# Side-chain preferences of a minibinder against the UPF0122 protein DCL13_05660

The target was DCL13_05660, a UPF0122 family protein from Bacillota. Its site was a largely helical surface, rich in nonpolar residues and bordered by charged ones, against which an 88-residue minibinder laid two helices. No binding was measured, and every structure and outcome described here was computed.

Target sequence: MLERFARVNLLYDFYGPLLTERQRRFMELHYQQDLSLGEIAATSGVTRQAVYDTLRRAEAALEEYEEKLGLVQRFTALRERIETAMRLVDGIPGCGEAVAELMRIGSSILGEEQAVPGKGGRIACSVVSPNGCRKRFKS

Starting binder sequence: GRSESEEERREEAIRLIRFIEKLFKHILKYLERYLVLHELLRILKEEGGDEEDVKELKSIIREAKRMIRSLRGLAYRLALEIVEEEKN

Folding the sequences together gives this model.
Amino acid sequence: MLERFARVNLLYDFYGPLLTERQRRFMELHYQQDLSLGEIAATSGVTRQAVYDTLRRAEAALEEYEEKLGLVQRFTALRERIETAMRLVDGIPGCGEAVAELMRIGSSILGEEQAVPGKGGRIACSVVSPNGCRKRFKS
Amino acid sequence: GRSESEEERREEAIRLIRFIEKLFKHILKYLERYLVLHELLRILKEEGGDEEDVKELKSIIREAKRMIRSLRGLAYRLALEIVEEEKN
Repeated sequence: MLERFARVNLLYDFYGPLLTERQRRFMELHYQQDLSLGEIAATSGVTRQAVYDTLRRAEAALEEYEEKLGLVQRFTALRERIETAMRLVDGIPGCGEAVAELMRIGSSILGEEQAVPGKGGRIACSVVSPNGCRKRFKS
Repeated sequence: GRSESEEERREEAIRLIRFIEKLFKHILKYLERYLVLHELLRILKEEGGDEEDVKELKSIIREAKRMIRSLRGLAYRLALEIVEEEKN
């Protein structure tokens, strides 16, 4: 569940502009604002089934764009390599500011610096743990 | 009718333009990462970092550079498609 949620948000971050306006609106209401399908249906003046169908088609479209372009896969692979780079310099004096900057940039790519509602997005970023790297620098 | 088809093409072009804008936003962030990675490489070399770690960090920097080039190429290709469709 959390892995699927995180994947859909990554796909949306890259390919959201390619969706129709209605698809984007329902995706944002459901995945970013945490509205249930019933709540979206009520506020949008459509049936719950229509909301479900729209979300299913939007998610399928996002996966098709990823199949063709591979941006999320390449982003995820590069992010893991950057995490490796931070580990390579772990404990070296003078690296703390640069490592913090990489963590800040990574958060802004996810759109999370101050805009993340709740901890969902920060939790995904904090799995790498900026504090963990800084703790090692302090040792 | 006829305006319906042209409105669909215009809407698709607008969506492609916004996707290109998103790609440039990512390009800028990868450029920032690229510059910071070069700073880490400089520090790692000055502190006598392990030669295998230096090689790995250089490889990561090359991967970041390739990503920047790839995103730029995709944005350019899509922009050409928009221009070619306007000729029709």

All mutations were in the binder. Each mutant was built on and compared with the best design so far, called the template.

## The middle of the interface and its flanks

Met67Asn was predicted to render the binder far less potent at binding the target. In the second helix, methionine had rested against target Arg74 and Leu78, whereas the mutant could not be placed reliably. A short, polar amide was probably a poor cover for this nonpolar patch.

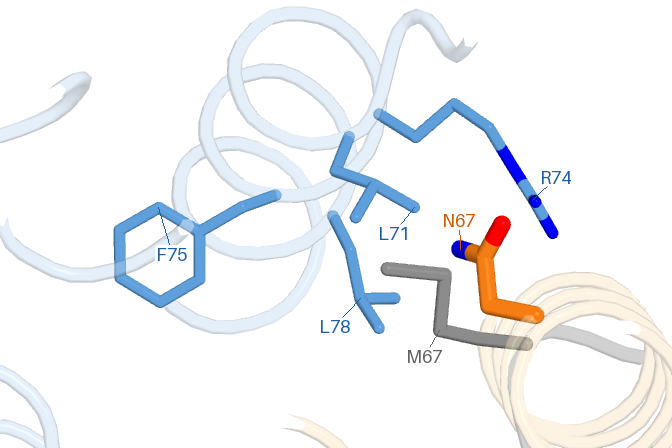
Met67Asn overlaid on the template's pose near target Arg74, Phe75 and Leu78, with the old side chain gray, the new one orange and target residues blue. Dashes in these pictures mark polar contacts in a single prediction; the discussion ignores those that don't recur across predictions.

Leu44His with Glu56Ala gave what was likely a much poorer binder than the template, with no dependable pose. Leu44, in the first helix, had grazed target Leu88, Val89 and Ile92, while Glu56, in the second, had formed a salt bridge with target Arg81. Either the added polarity or the lost charge could have been responsible.

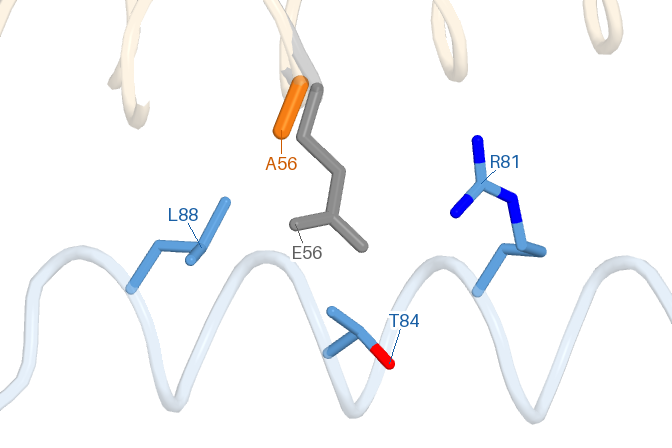
Glu56Ala overlaid on the template's pose near target Arg81, Thr84 and Leu88.

The predicted effect of Arg33Met with Leu37His was strongly negative, and the pose was again uncertain. Arg33 had lain against target Ile82, Leu102 and Ile105, with Leu37 at the edge of the same patch. Histidine may have been too polar there, although its effect was not isolated.

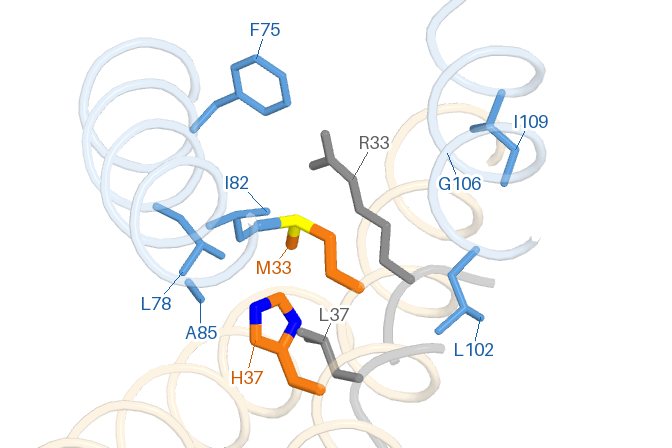
Arg33Met and Leu37His near target Ile82, Ala85 and Leu102.

Met67Phe with Ser70Tyr rendered the binder more potent in the prediction, and this mutant became the template. The pose shifted, and Phe67 added target Phe75 to methionine's former partners. Ser70 had hydrogen-bonded to target Arg74; tyrosine instead lay against target Arg74 and Leu71 and bonded to the backbone of Leu69. The two rings plausibly covered more nonpolar surface.

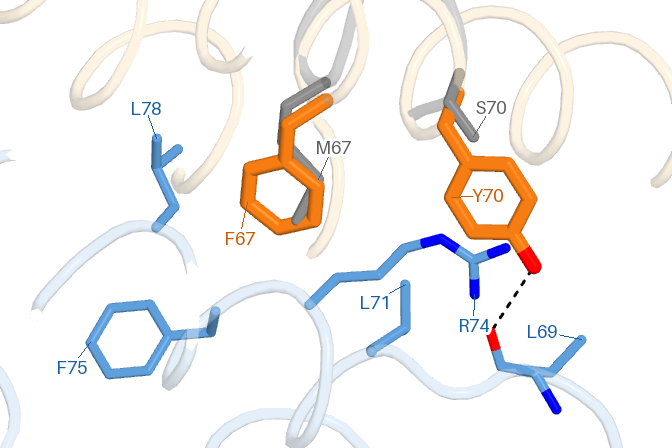
Met67Phe and Ser70Tyr near target Leu69, Leu71, Arg74, Phe75 and Leu78.

## The face of the first helix

Lys22Phe, Val36Ile and Ile43Lys together gave a likely better binder, which replaced the template. Position 22 gave up a salt bridge and backbone hydrogen bond with target Asp13, and its new ring met target Phe14 and Pro17. Ile36 kept valine's partners, target Ala98, Glu101 and Leu102, while Lys43 added target Gly94 to the existing Cys95 contact. The pose also moved, and no single mutation could be credited.

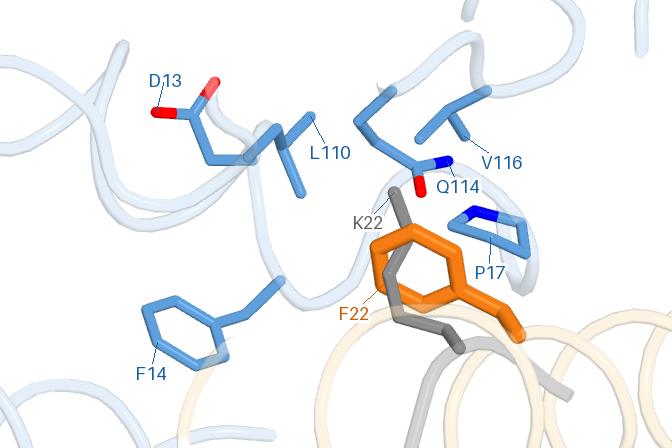
Lys22Phe near target Asp13, Phe14 and Pro17.

The computed effect of Arg33Ile with Arg66Asp was positive, and both were carried forward. By this stage Arg33 had been touching target Ile105 and forming a salt bridge with Glu101. Isoleucine traded that bridge for contact with target Ile82 and Leu102, suggesting that nonpolar packing mattered more here. Position 66 had no persistent target contact in either form.

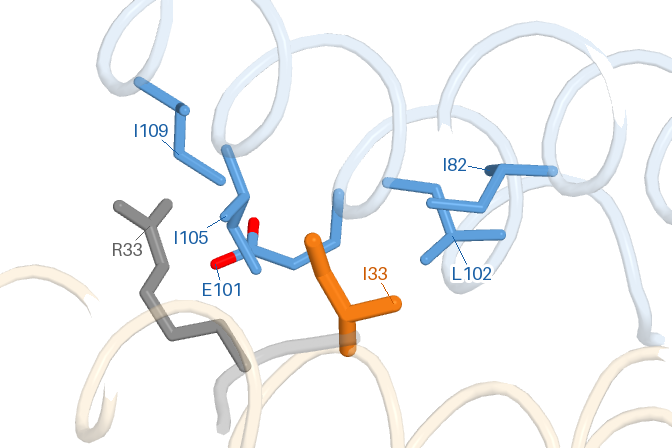
Arg33Ile near target Ile82, Glu101, Leu102 and Ile105.

Leu37Val with Glu39Arg was predicted to make the binder less potent. Valine met target Leu102, which leucine had only brushed, and position 39 stayed marginal to target Ala98. These contacts did not explain the decline, though valine is generally less favorable in helices than leucine.

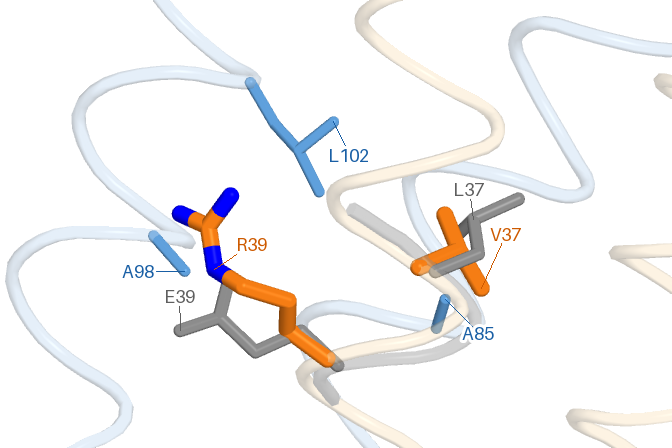
Leu37Val and Glu39Arg near target Ala85, Ala98 and Leu102.

His26Leu alone produced a likely better binder and was adopted into the template. Both side chains lay against target Phe14, and binder Tyr30 lost contact with target Phe75, so the gain did not come from new partners. Leucine probably suited the aromatic neighbor better than a polar imidazole did.

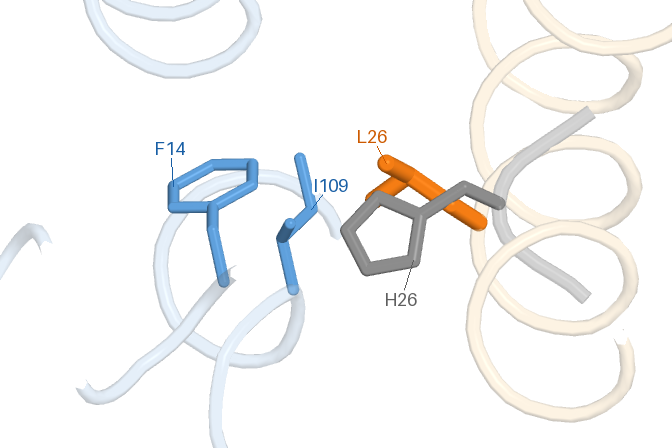
His26Leu near target Phe14 and Ile109.

## The charged rim and the second helix

The predicted effect of Glu32Gln with Ala64Thr was neutral, and the template was kept. Glutamine removed a negative charge close to target Glu101 and still touched Ile105, while threonine loosened the contact of position 64 with target Leu78. The two changes may have offset each other, or both may have mattered little.

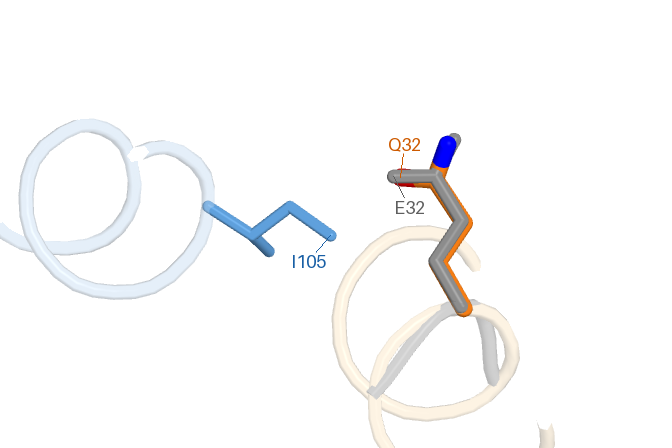
Glu32Gln beside target Ile105.

Glu51Lys left the binder neither more nor less potent in the prediction and was not retained. Neither residue made lasting contact with the target, which probably explained why this charge reversal in the second helix was tolerated.

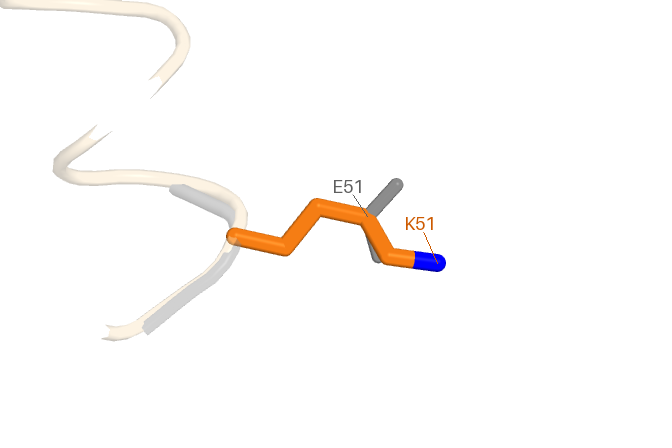
Glu51Lys, with no target residue near enough to be drawn.

Ile60Met gave what was likely a far poorer binder than the template. Methionine kept the same partners, target Arg81, Thr84 and Ala85, but binder Glu63 no longer packed against target Arg81, and binder Phe67 left target Leu78. Despite some new contacts elsewhere, the longer, flexible side chain apparently seated the helix less well than branched isoleucine.

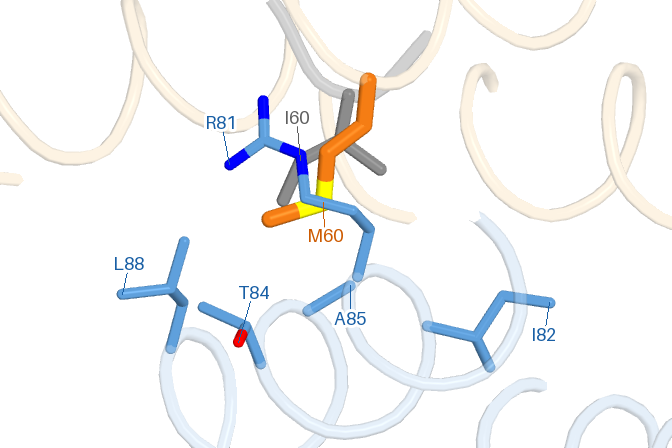
Ile60Met near target Arg81, Thr84 and Ala85.

The modelled effect of Leu37Phe with Leu57Phe was negative. Phe37 engaged target Ile82, Ala85 and Leu102, and Phe57 extended from target Ala85 to Leu88 and Val89. However, binder Leu40 and Leu44 lost target Val89 and Ile92, respectively, suggesting that the added bulk displaced neighboring side chains.

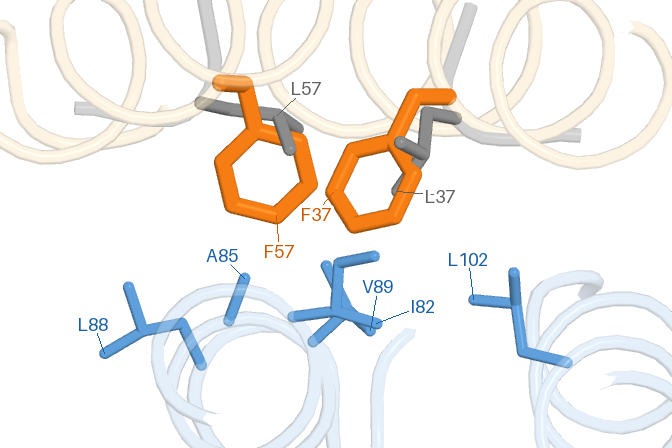
Leu37Phe and Leu57Phe near target Ile82, Ala85, Leu88, Val89 and Leu102.

## Around target Leu69 and Leu71

Phe19Tyr, Glu32Tyr and Leu74Trp together were predicted to render the binder less potent. Tyr19 gained a hydrogen bond to the backbone of target Phe14 but lost target Leu69 and Leu71, and Trp74 exchanged target Leu71 for Lys68. Tyr32 hydrogen-bonded to target Glu101. The new polar bonds seemingly did not repay the lost leucine contacts.

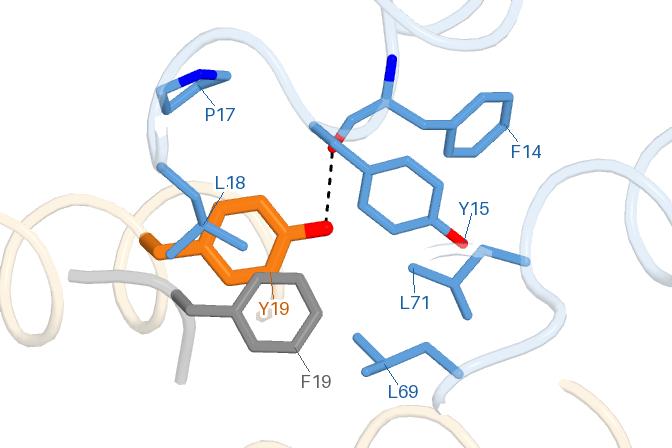
Phe19Tyr near target Phe14, Tyr15, Leu18, Leu69 and Leu71.

Lys25His with Leu74Gln gave a binder likely on par with the template, which stayed unchanged. Position 25, previously without a stable contact, hydrogen-bonded to the backbone of target Ile109. Gln74 kept target Leu69 but lost Leu71, a loss that was perhaps minor or balanced by the new bond.

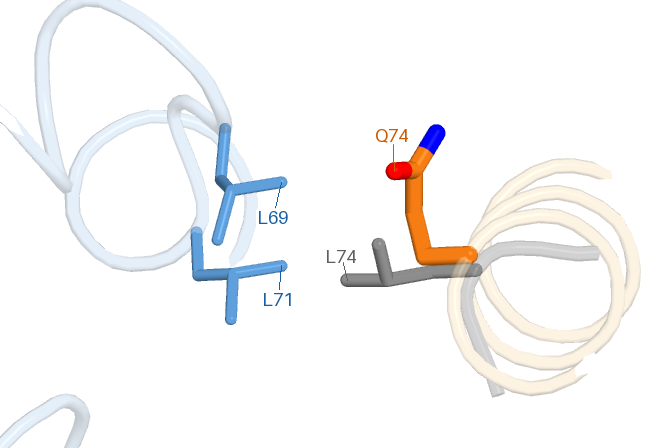
Leu74Gln near target Leu69 and Leu71.

The predicted effect of Phe19Glu with Tyr70Gln was strongly negative. Glu19 left the patch formed by target Tyr15, Pro17, Leu18, Leu69 and Leu71 for Tyr65 and a salt bridge with Lys68. Gln70 hydrogen-bonded to target Arg74 but lost tyrosine's packing and backbone bond. Polar contacts appeared to be poor substitutes for the two rings.

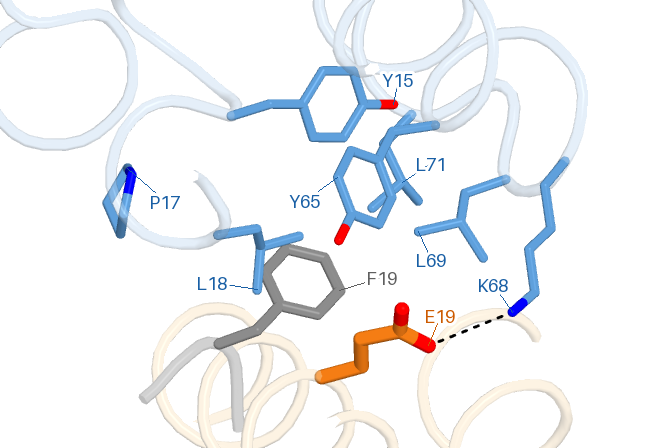
Phe19Glu near target Tyr15, Leu18, Tyr65, Lys68 and Leu69.

Leu37Pro, Glu63Leu and Leu74Arg together rendered the binder far less potent in the prediction, leaving no trustworthy pose. Proline could have distorted the first helix, Leu63 could not keep the salt bridge with target Arg81, and Arg74 put a charge where leucine had met target Leu69 and Leu71. Any of these might have caused the decline.

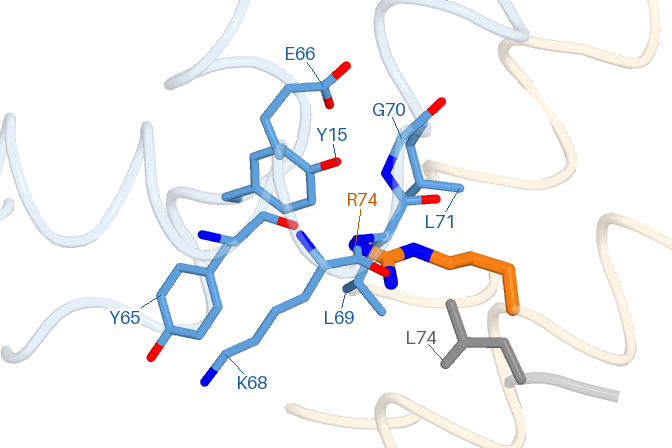
Leu74Arg overlaid on the template's pose near target Lys68, Leu69 and Leu71.

## The interface as a whole

The best design carried Lys22Phe, His26Leu, Arg33Ile, Val36Ile, Ile43Lys, Arg66Asp, Met67Phe and Ser70Tyr. It was predicted to bind far better than the starting design, with a confidently modelled interface.

Final binder sequence: GRSESEEERREEAIRLIRFIEFLFKLILKYLEIYLILHELLRKLKEEGGDEEDVKELKSIIREAKDFIRYLRGLAYRLALEIVEEEKN

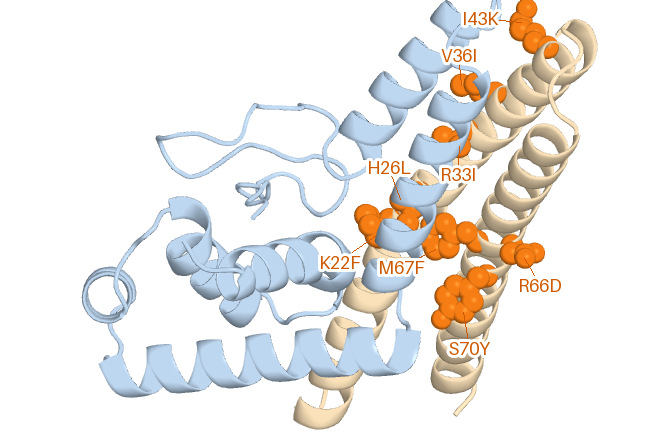
The final complex, with the target pale blue, the binder pale orange and side chains that differ from the start as orange spheres.

The predictions favored well-fitted nonpolar side chains along both binder helices. On the first, these were Phe19 against target Tyr15, Leu18 and Leu69, Phe22 and Leu26 against target Phe14, and Ile33 and Ile36 around target Leu102. On the second, they were Ile60 against target Ala85, and aromatic rings at 67 and 70 over target Leu71, Arg74 and Leu78. Binder Glu56 and Glu63 supplied acidic partners for target Arg81. Only the preferences at 26, 60 and 67 had support from single mutations, while position 51 tolerated either charge.

The predictions disfavored asparagine at 67 and methionine at 60. Less certainly, because these came in combination, they argued against polar replacements for Phe19 and Tyr70, paired phenylalanines at 37 and 57, and removing either acid beside target Arg81. Every mutant that replaced binder Leu37 also fared worse, so leucine remained the favored choice there.